# A nanobody against a *Prochlorococcus marinus* nucleoside phosphorylase

One leucine stands out at this site on the pyrimidine/purine nucleoside phosphorylase of *Prochlorococcus marinus*. It lies in a β-strand, offering a binder both a hydrophobic side chain to cover and a backbone to pair with. We follow a 120-residue nanobody as replacements are tried against this surface, comparing each mutant with the current lead. All structures and binding effects here are computed, not measured, and may be mistaken.

Target sequence: MIQKKTLGVMLEGGYEFKTASRKLMQIHSGKLNVKIEGDQDWTFITEGMDFNVPKNSSFCLEVLELVNYTCSYFDD

Starting nanobody: QVQLVESGGGLVQPGGSLRLSCAASGFLLSKGALSWVRQAPGEGFEWVSSIGKNGKTYDGDSAKGRFTTSRDDAKNTLYLQMSNLQPEDTGVYYCATSKLYGNIIQFLSWGQGTQVTVSS

This is the structural model for those sequences.
Amino acid sequence: MIQKKTLGVMLEGGYEFKTASRKLMQIHSGKLNVKIEGDQDWTFITEGMDFNVPKNSSFCLEVLELVNYTCSYFDD
Amino acid sequence: QVQLVESGGGLVQPGGSLRLSCAASGFLLSKGALSWVRQAPGEGFEWVSSIGKNGKTYDGDSAKGRFTTSRDDAKNTLYLQMSNLQPEDTGVYYCATSKLYGNIIQFLSWGQGTQVTVSS
């Protein structure tokens, strides 16, 4: 069940986030690399792609080109 | 009750200027950051600019050198002064309350938008 949906912009740079709920990140423009806790390698994400992050986890982003995104939060 | 209303859009020729306003009711704009976001027909949203509580402005690539964002907390209003407008600037312009942390800008509450059309 979707609990919340937010839109935003991430400027170029590195970020680290922790999650309380599962998130779906939908990328509408821009470029980033993502590494979710437990992953071996970074994954390249660009316009039209998405990625899920499990609840009670963390992920790192390397934003290469300004990213417009939607973040959906799930109450699983 | 909580409402954002954009105004000041219209039809201008290339090279022209417009001043957009965003009036808030039911809450104080002074308590947070504010942003301008635009959407061209058939495209996704593009961040234009933001202004923090302290008056510091943050400009997207499309705004640098051409657009000036300001706020008047006494009038509870956000402004966008646009100059040297080009056809690529055509779209619906929205104001949004925002949360800034580091290099992330999260858009919270949105207005209905005002149409800007740049055409010869």

Numbering is sequential along each chain and follows no antibody scheme.

The leucine is target L7. In the starting model, the binder's CDR3 loop runs alongside it like an extra strand, with backbone hydrogen bonds joining binder F107, I105 and N103 to target L7, V9 and L11, respectively. Binder I104 rests against target M10, Y15 and F17. From the binder's framework, F45 and W110 cover target L7, while W47 lies against target V9, L11 and L66.

## G102R and Q106E

Both replacements fall in CDR3. G102 has no lasting contact with the target, while Q106 leans on target T6 and hydrogen bonds to it. Carrying G102R and Q106E, the complex is predicted to be more stable than with the starting design, and this mutant becomes the current lead.

R102 hydrogen bonds to the backbone of target E16, and E106 keeps both interactions with target T6. The added bond may help, or glutamate may suit the threonine hydroxyl better, but we cannot separate the two.

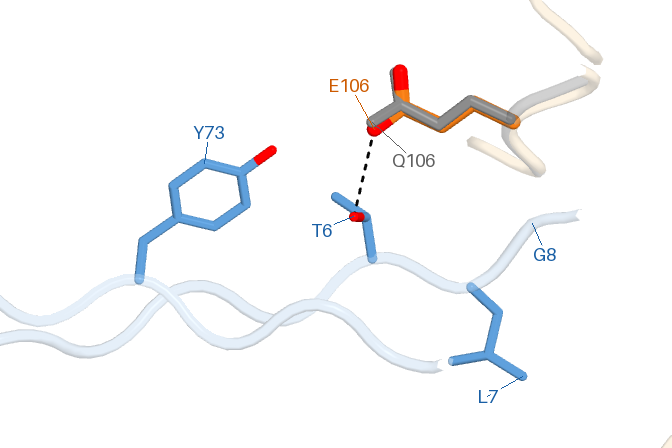
Q106E beside target T6, L7, G8 and Y73, with the old side chain in gray, the new one in orange and the target's residues in blue. The close-ups each come from a single predicted structure, whose polar contacts are dashed; the text counts only contacts that most of the models share.

## E106D and F107L

Binder E106 holds target T6, and F107 pairs with the backbone of target L7 while covering L7, G8 and V9. Swap in E106D and F107L, and the nanobody ends up a far weaker binder by prediction.

The mutant cannot be placed reliably on the target. Aspartate has a shorter reach and leucine lacks a flat ring, so either could loosen this end of the pairing.

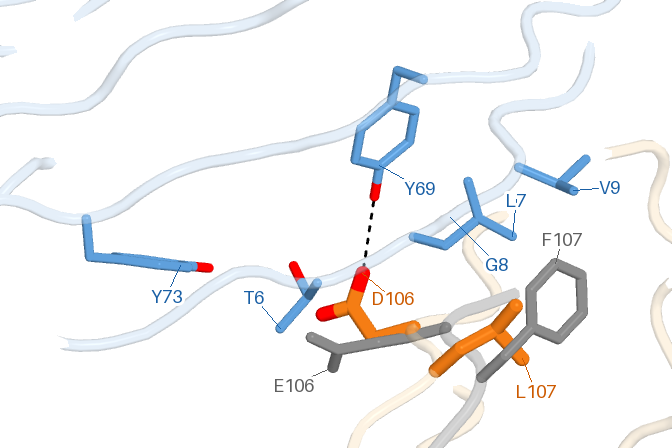
F107L and E106D with target T6, L7, G8, V9, Y69 and Y73.

## I104M

Binder I104 sits against the hydrophobic cluster of target M10, Y15 and F17. Introducing I104M is expected to lower binding sharply.

No dependable bound arrangement emerges, so hydrophobicity alone seems insufficient. Isoleucine branches at its β-carbon and favors an extended backbone, whereas the longer, more flexible methionine may neither fit the cluster nor steady the strand.

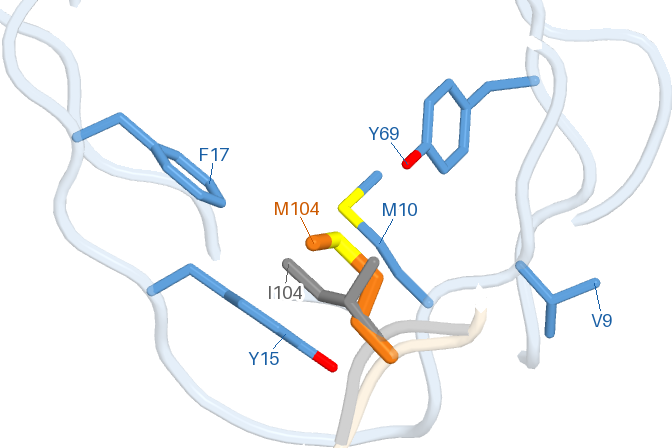
I104M among target V9, M10, Y15, F17 and Y69.

## F107I

The ring of binder F107 spreads across target L7, G8 and V9. With F107I, the modelled complex appears less stable than that of the current lead.

I107 keeps the backbone bond and the packing with target L7 but no longer covers G8 or V9. Binder I105 also loses its packing on target V9, and E106 lets go of target T6. Glycine leaves a flat spot on a strand, and an aromatic ring probably covers it in a way isoleucine cannot.

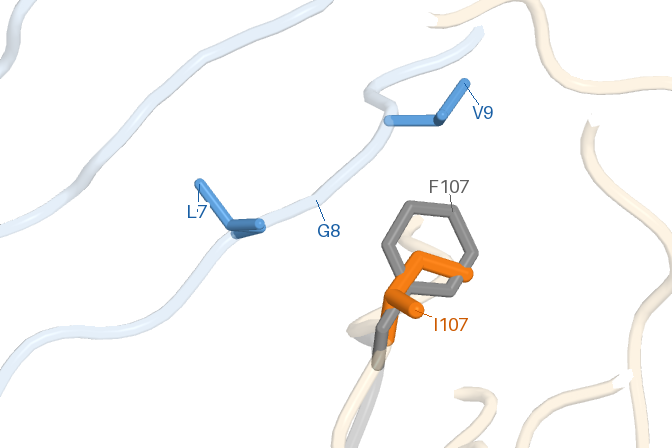
F107I next to target L7, G8 and V9.

## N54D

N54, in the binder's CDR2, makes no persistent contact with the target. Swap in N54D, and the nanobody is predicted to bind much like the current lead, which stays in place.

D54 is also out of contact. A new charge away from the interface apparently matters little here.

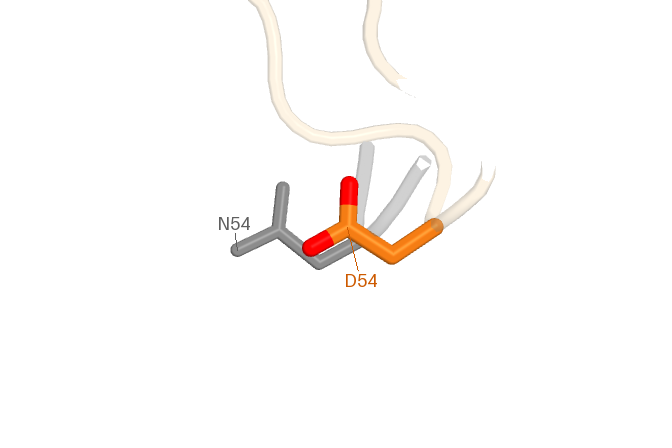
N54D, with no target residue near enough to be drawn.

## R102N and I105V

Binder R102 bonds to the backbone of target E16. I105 pairs with the backbone of target V9 and, in the current lead, also presses against that residue. Introducing R102N and I105V is predicted to weaken binding greatly.

The model finds no convincing way to dock this mutant. Valine keeps the β-branch but gives up a carbon, and asparagine lacks the reach of arginine. Either shortening could be responsible.

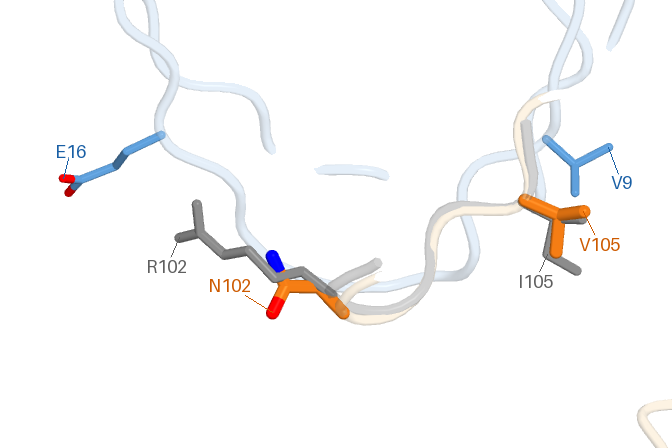
I105V and R102N with target V9 and E16.

## K56R and N103G

K56, in CDR2, has no regular partner on the target. Binder N103 lies against target L11 and Y15 and hydrogen bonds to both through its backbone. Carrying K56R and N103G, the complex is computed to be more stable, and the current lead now includes both.

R56 stays out of contact. G103 gives up the side-chain packing but keeps the backbone bonds to target L11 and Y15. Glycine may let the loop bend more comfortably here, although its effect is not isolated from that of K56R.

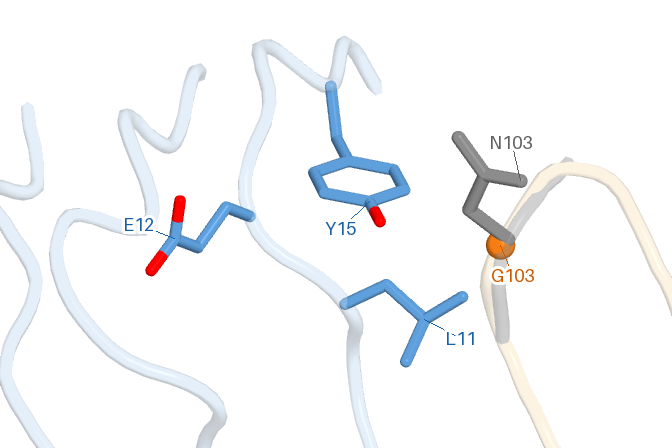
N103G near target L11, E12 and Y15.

## I105D and F107Y

Binder I105 and F107 pair with target V9 and L7, and their side chains cover that stretch of strand. Swap in I105D and F107Y, and the expected result is a much weaker binder.

Its position on the target is left uncertain. Aspartate would put a charge against the hydrophobic target V9 and is a poor strand former, which makes it the likelier cause on chemical grounds. This pair alone cannot tell us what the tyrosine does.

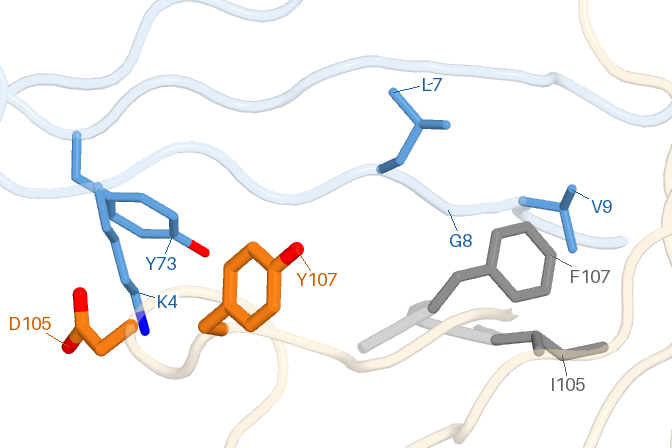
I105D and F107Y, laid onto the earlier design's pose, with target K4, L7, G8, V9 and Y73.

## R102E and I105Y

In the current lead, binder R102 only grazes target Y15 and E16, while I105 remains paired with and packed against target V9. Introducing R102E and I105Y lowers predicted binding steeply.

No trustworthy complex is obtained. Glutamate could be repelled by target E16, and tyrosine could be too bulky beside target V9, but the two effects are confounded.

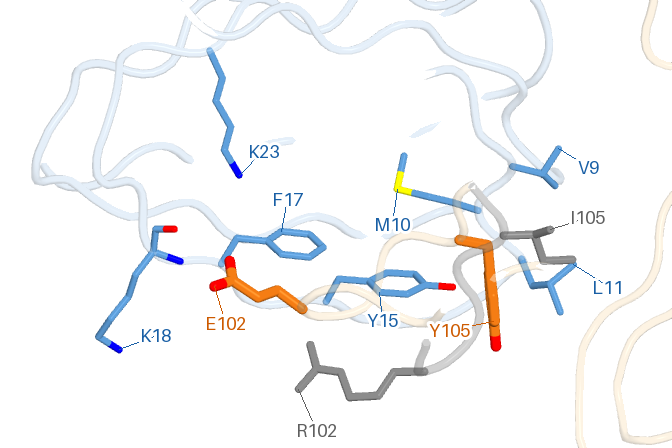
I105Y and R102E with target V9, M10, L11, Y15, F17, K18 and K23.

## G103A and I104P

The backbone of binder G103 bonds to target L11 and Y15, and I104 rests on target Y15 and F17. With G103A and I104P, the modelled complex appears far less stable than that of the current lead.

The mutant has no well-defined placement. Proline restricts the backbone and removes the branched side chain, while alanine takes away the freedom of glycine. Either could distort the loop where it meets the target's aromatic rings.

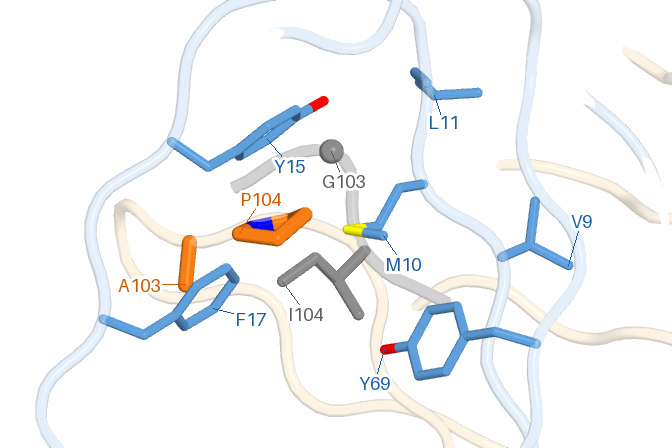
I104P and G103A with target V9, M10, L11, Y15, F17 and Y69.

## I105P

Binder I105 engages target V9 through both its backbone and its side chain. Swap in I105P, and the nanobody is predicted to bind far more weakly.

Where it would sit is unresolved. Proline has no amide hydrogen to donate and fits poorly within a β-strand, so it probably breaks the pairing in the middle.

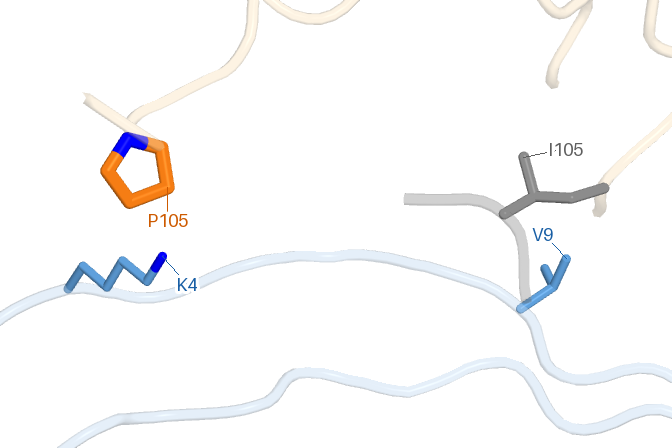
I105P, laid onto the earlier design's pose, with target K4 and V9.

## G103Y and I105R

Binder G103 and I105 form neighboring rungs of the pairing, opposite target L11 and V9. Introducing G103Y and I105R is expected to cut binding severely.

The model settles on no credible complex. Tyrosine may crowd the loop, and arginine brings a long, charged side chain to a hydrophobic patch. We cannot assign the loss to just one.

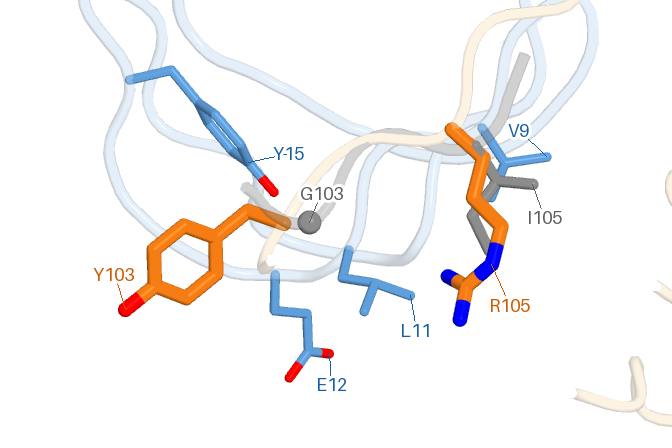
G103Y and I105R with target V9, L11, E12 and Y15.

## I105Y

Here tyrosine replaces binder I105, the partner of target V9, with R102 left in place. Carrying I105Y alone, the complex is computed to be much less stable.

Again there is no reliable bound structure, so this replacement suffices for a large loss without R102E. Every mutant altered at 105 has fared badly, which suggests a close fit to the size and shape of isoleucine, though only proline and tyrosine are tested singly.

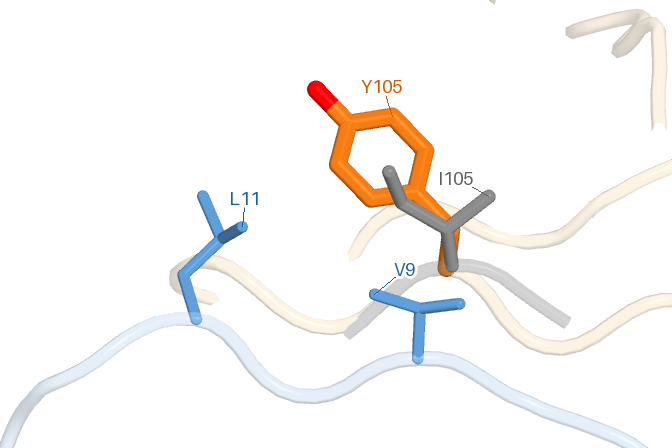
I105Y beside target V9 and L11.

## E106L

Binder E106 lies against target T6 and hydrogen bonds to it. Swap in E106L, and the nanobody ends up a weaker binder in the prediction.

L106 merely brushes target L7, G8 and Y69, and binder I105 loses its packing on target V9. A polar side chain long enough to reach target T6, such as glutamate or glutamine, may help keep the neighboring strand seated.

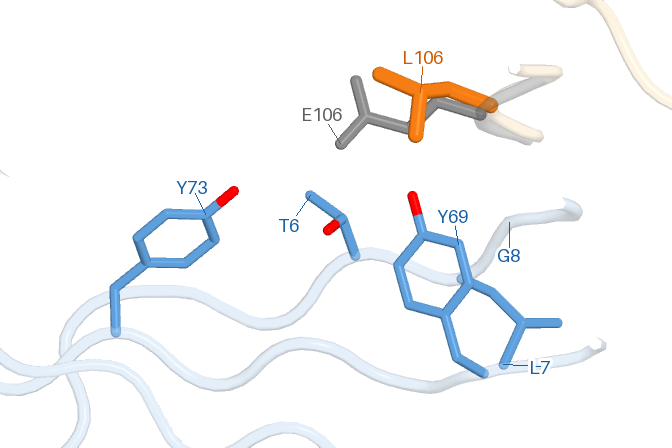
E106L with target T6, L7, G8, Y69 and Y73.

## Y58L

Y58, in the binder's CDR2, has no sustained contact with the target. Introducing Y58L is predicted to raise binding, and the current lead takes on this replacement.

L58 makes no sustained contact either, so the contacts do not explain the gain.

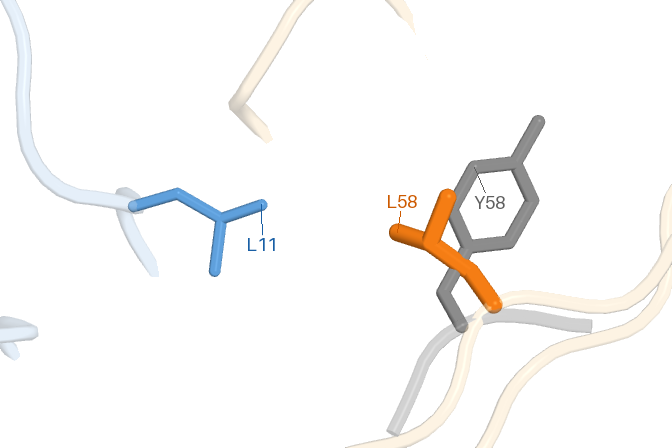
Y58L with target L11.

## F107Y

Binder F107 pairs with target L7 and covers L7, G8 and V9. With F107Y as the only replacement, the modelled complex appears more stable, and this mutant becomes the current lead.

Y107 retains the backbone bond and still covers target L7 and G8. It no longer packs against target V9, and binder W110 loses its contact with target L7. Keeping a ring over target G8 plausibly explains why tyrosine is tolerated, but the contacts do not show why it surpasses phenylalanine. The result also points to I105D as the main problem in the earlier pair.

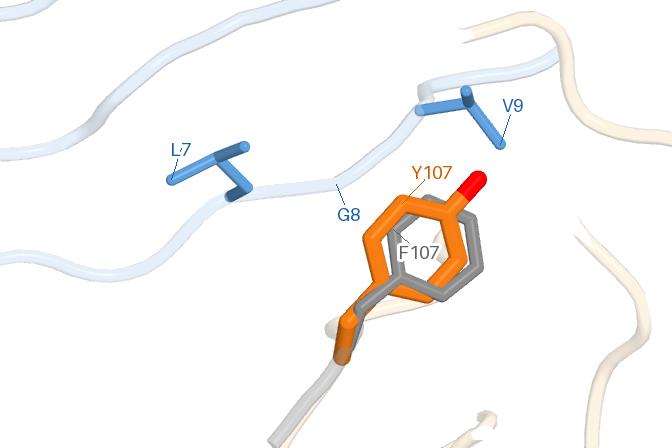
F107Y next to target L7, G8 and V9.

## Y101I

Y101, in the binder's CDR3, makes only glancing contact with target F17. Swap in Y101I, and predicted binding is about the same as for the current lead, which keeps its tyrosine.

I101 has no consistent contact with the target. The light touch on target F17 seems to contribute little.

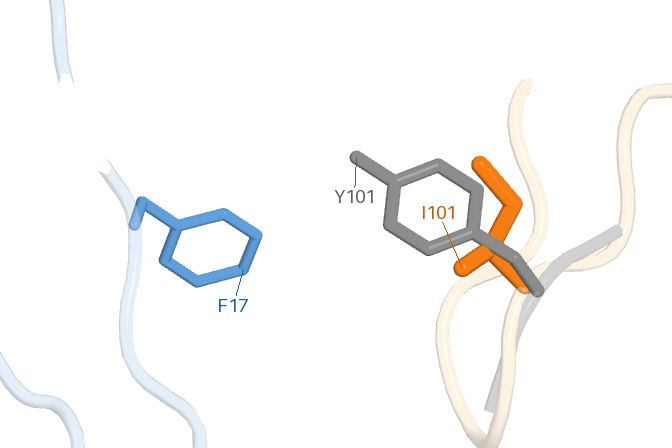
Y101I near target F17.

## The final design

The best design overall is the lead that emerges from F107Y, carrying K56R, Y58L, G102R, N103G, Q106E and F107Y. It is predicted to bind far better than the starting nanobody, and its interface is modelled with confidence.

Final nanobody: QVQLVESGGGLVQPGGSLRLSCAASGFLLSKGALSWVRQAPGEGFEWVSSIGKNGRTLDGDSAKGRFTTSRDDAKNTLYLQMSNLQPEDTGVYYCATSKLYRGIIEYLSWGQGTQVTVSS

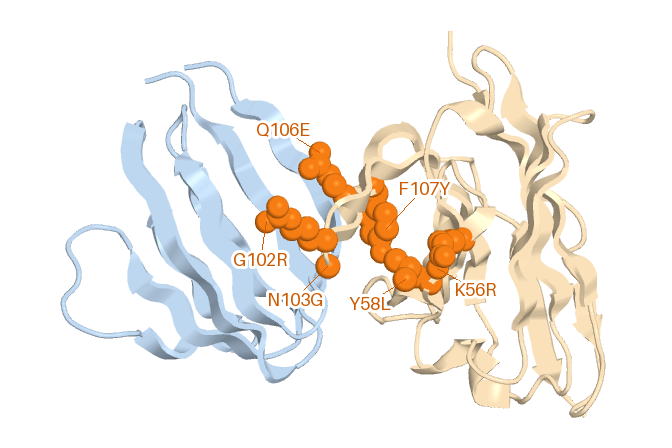
The whole final complex, with the target in pale blue, the binder in pale orange and the side chains that differ from the start as orange spheres.

## What this target wants from a binder

The predictions favor a CDR3 that extends the target's sheet, with the backbones of binder positions 103, 105 and 107 paired to target L11, V9 and L7. Framework F45 adds cover for target L7, and W47 for target V9, L11 and L66.

Along this strand, they favor isoleucine at binder 104, against target M10, Y15 and F17, and again at 105, against target V9. Position 107 does best with an aromatic ring over target L7 and G8, preferably tyrosine. Position 106 suits a long polar side chain beside target T6, although the final model retains only the packing there, without the hydrogen bond. Glycine serves at 103 and arginine at 102, but each arrives with another replacement and its own contribution is uncertain. Leucine at 58 helps for reasons the contacts leave open.

The predictions argue against proline in the paired strand, bulk or charge at 105, methionine at 104, leucine at 106 and an aliphatic side chain in place of the ring at 107.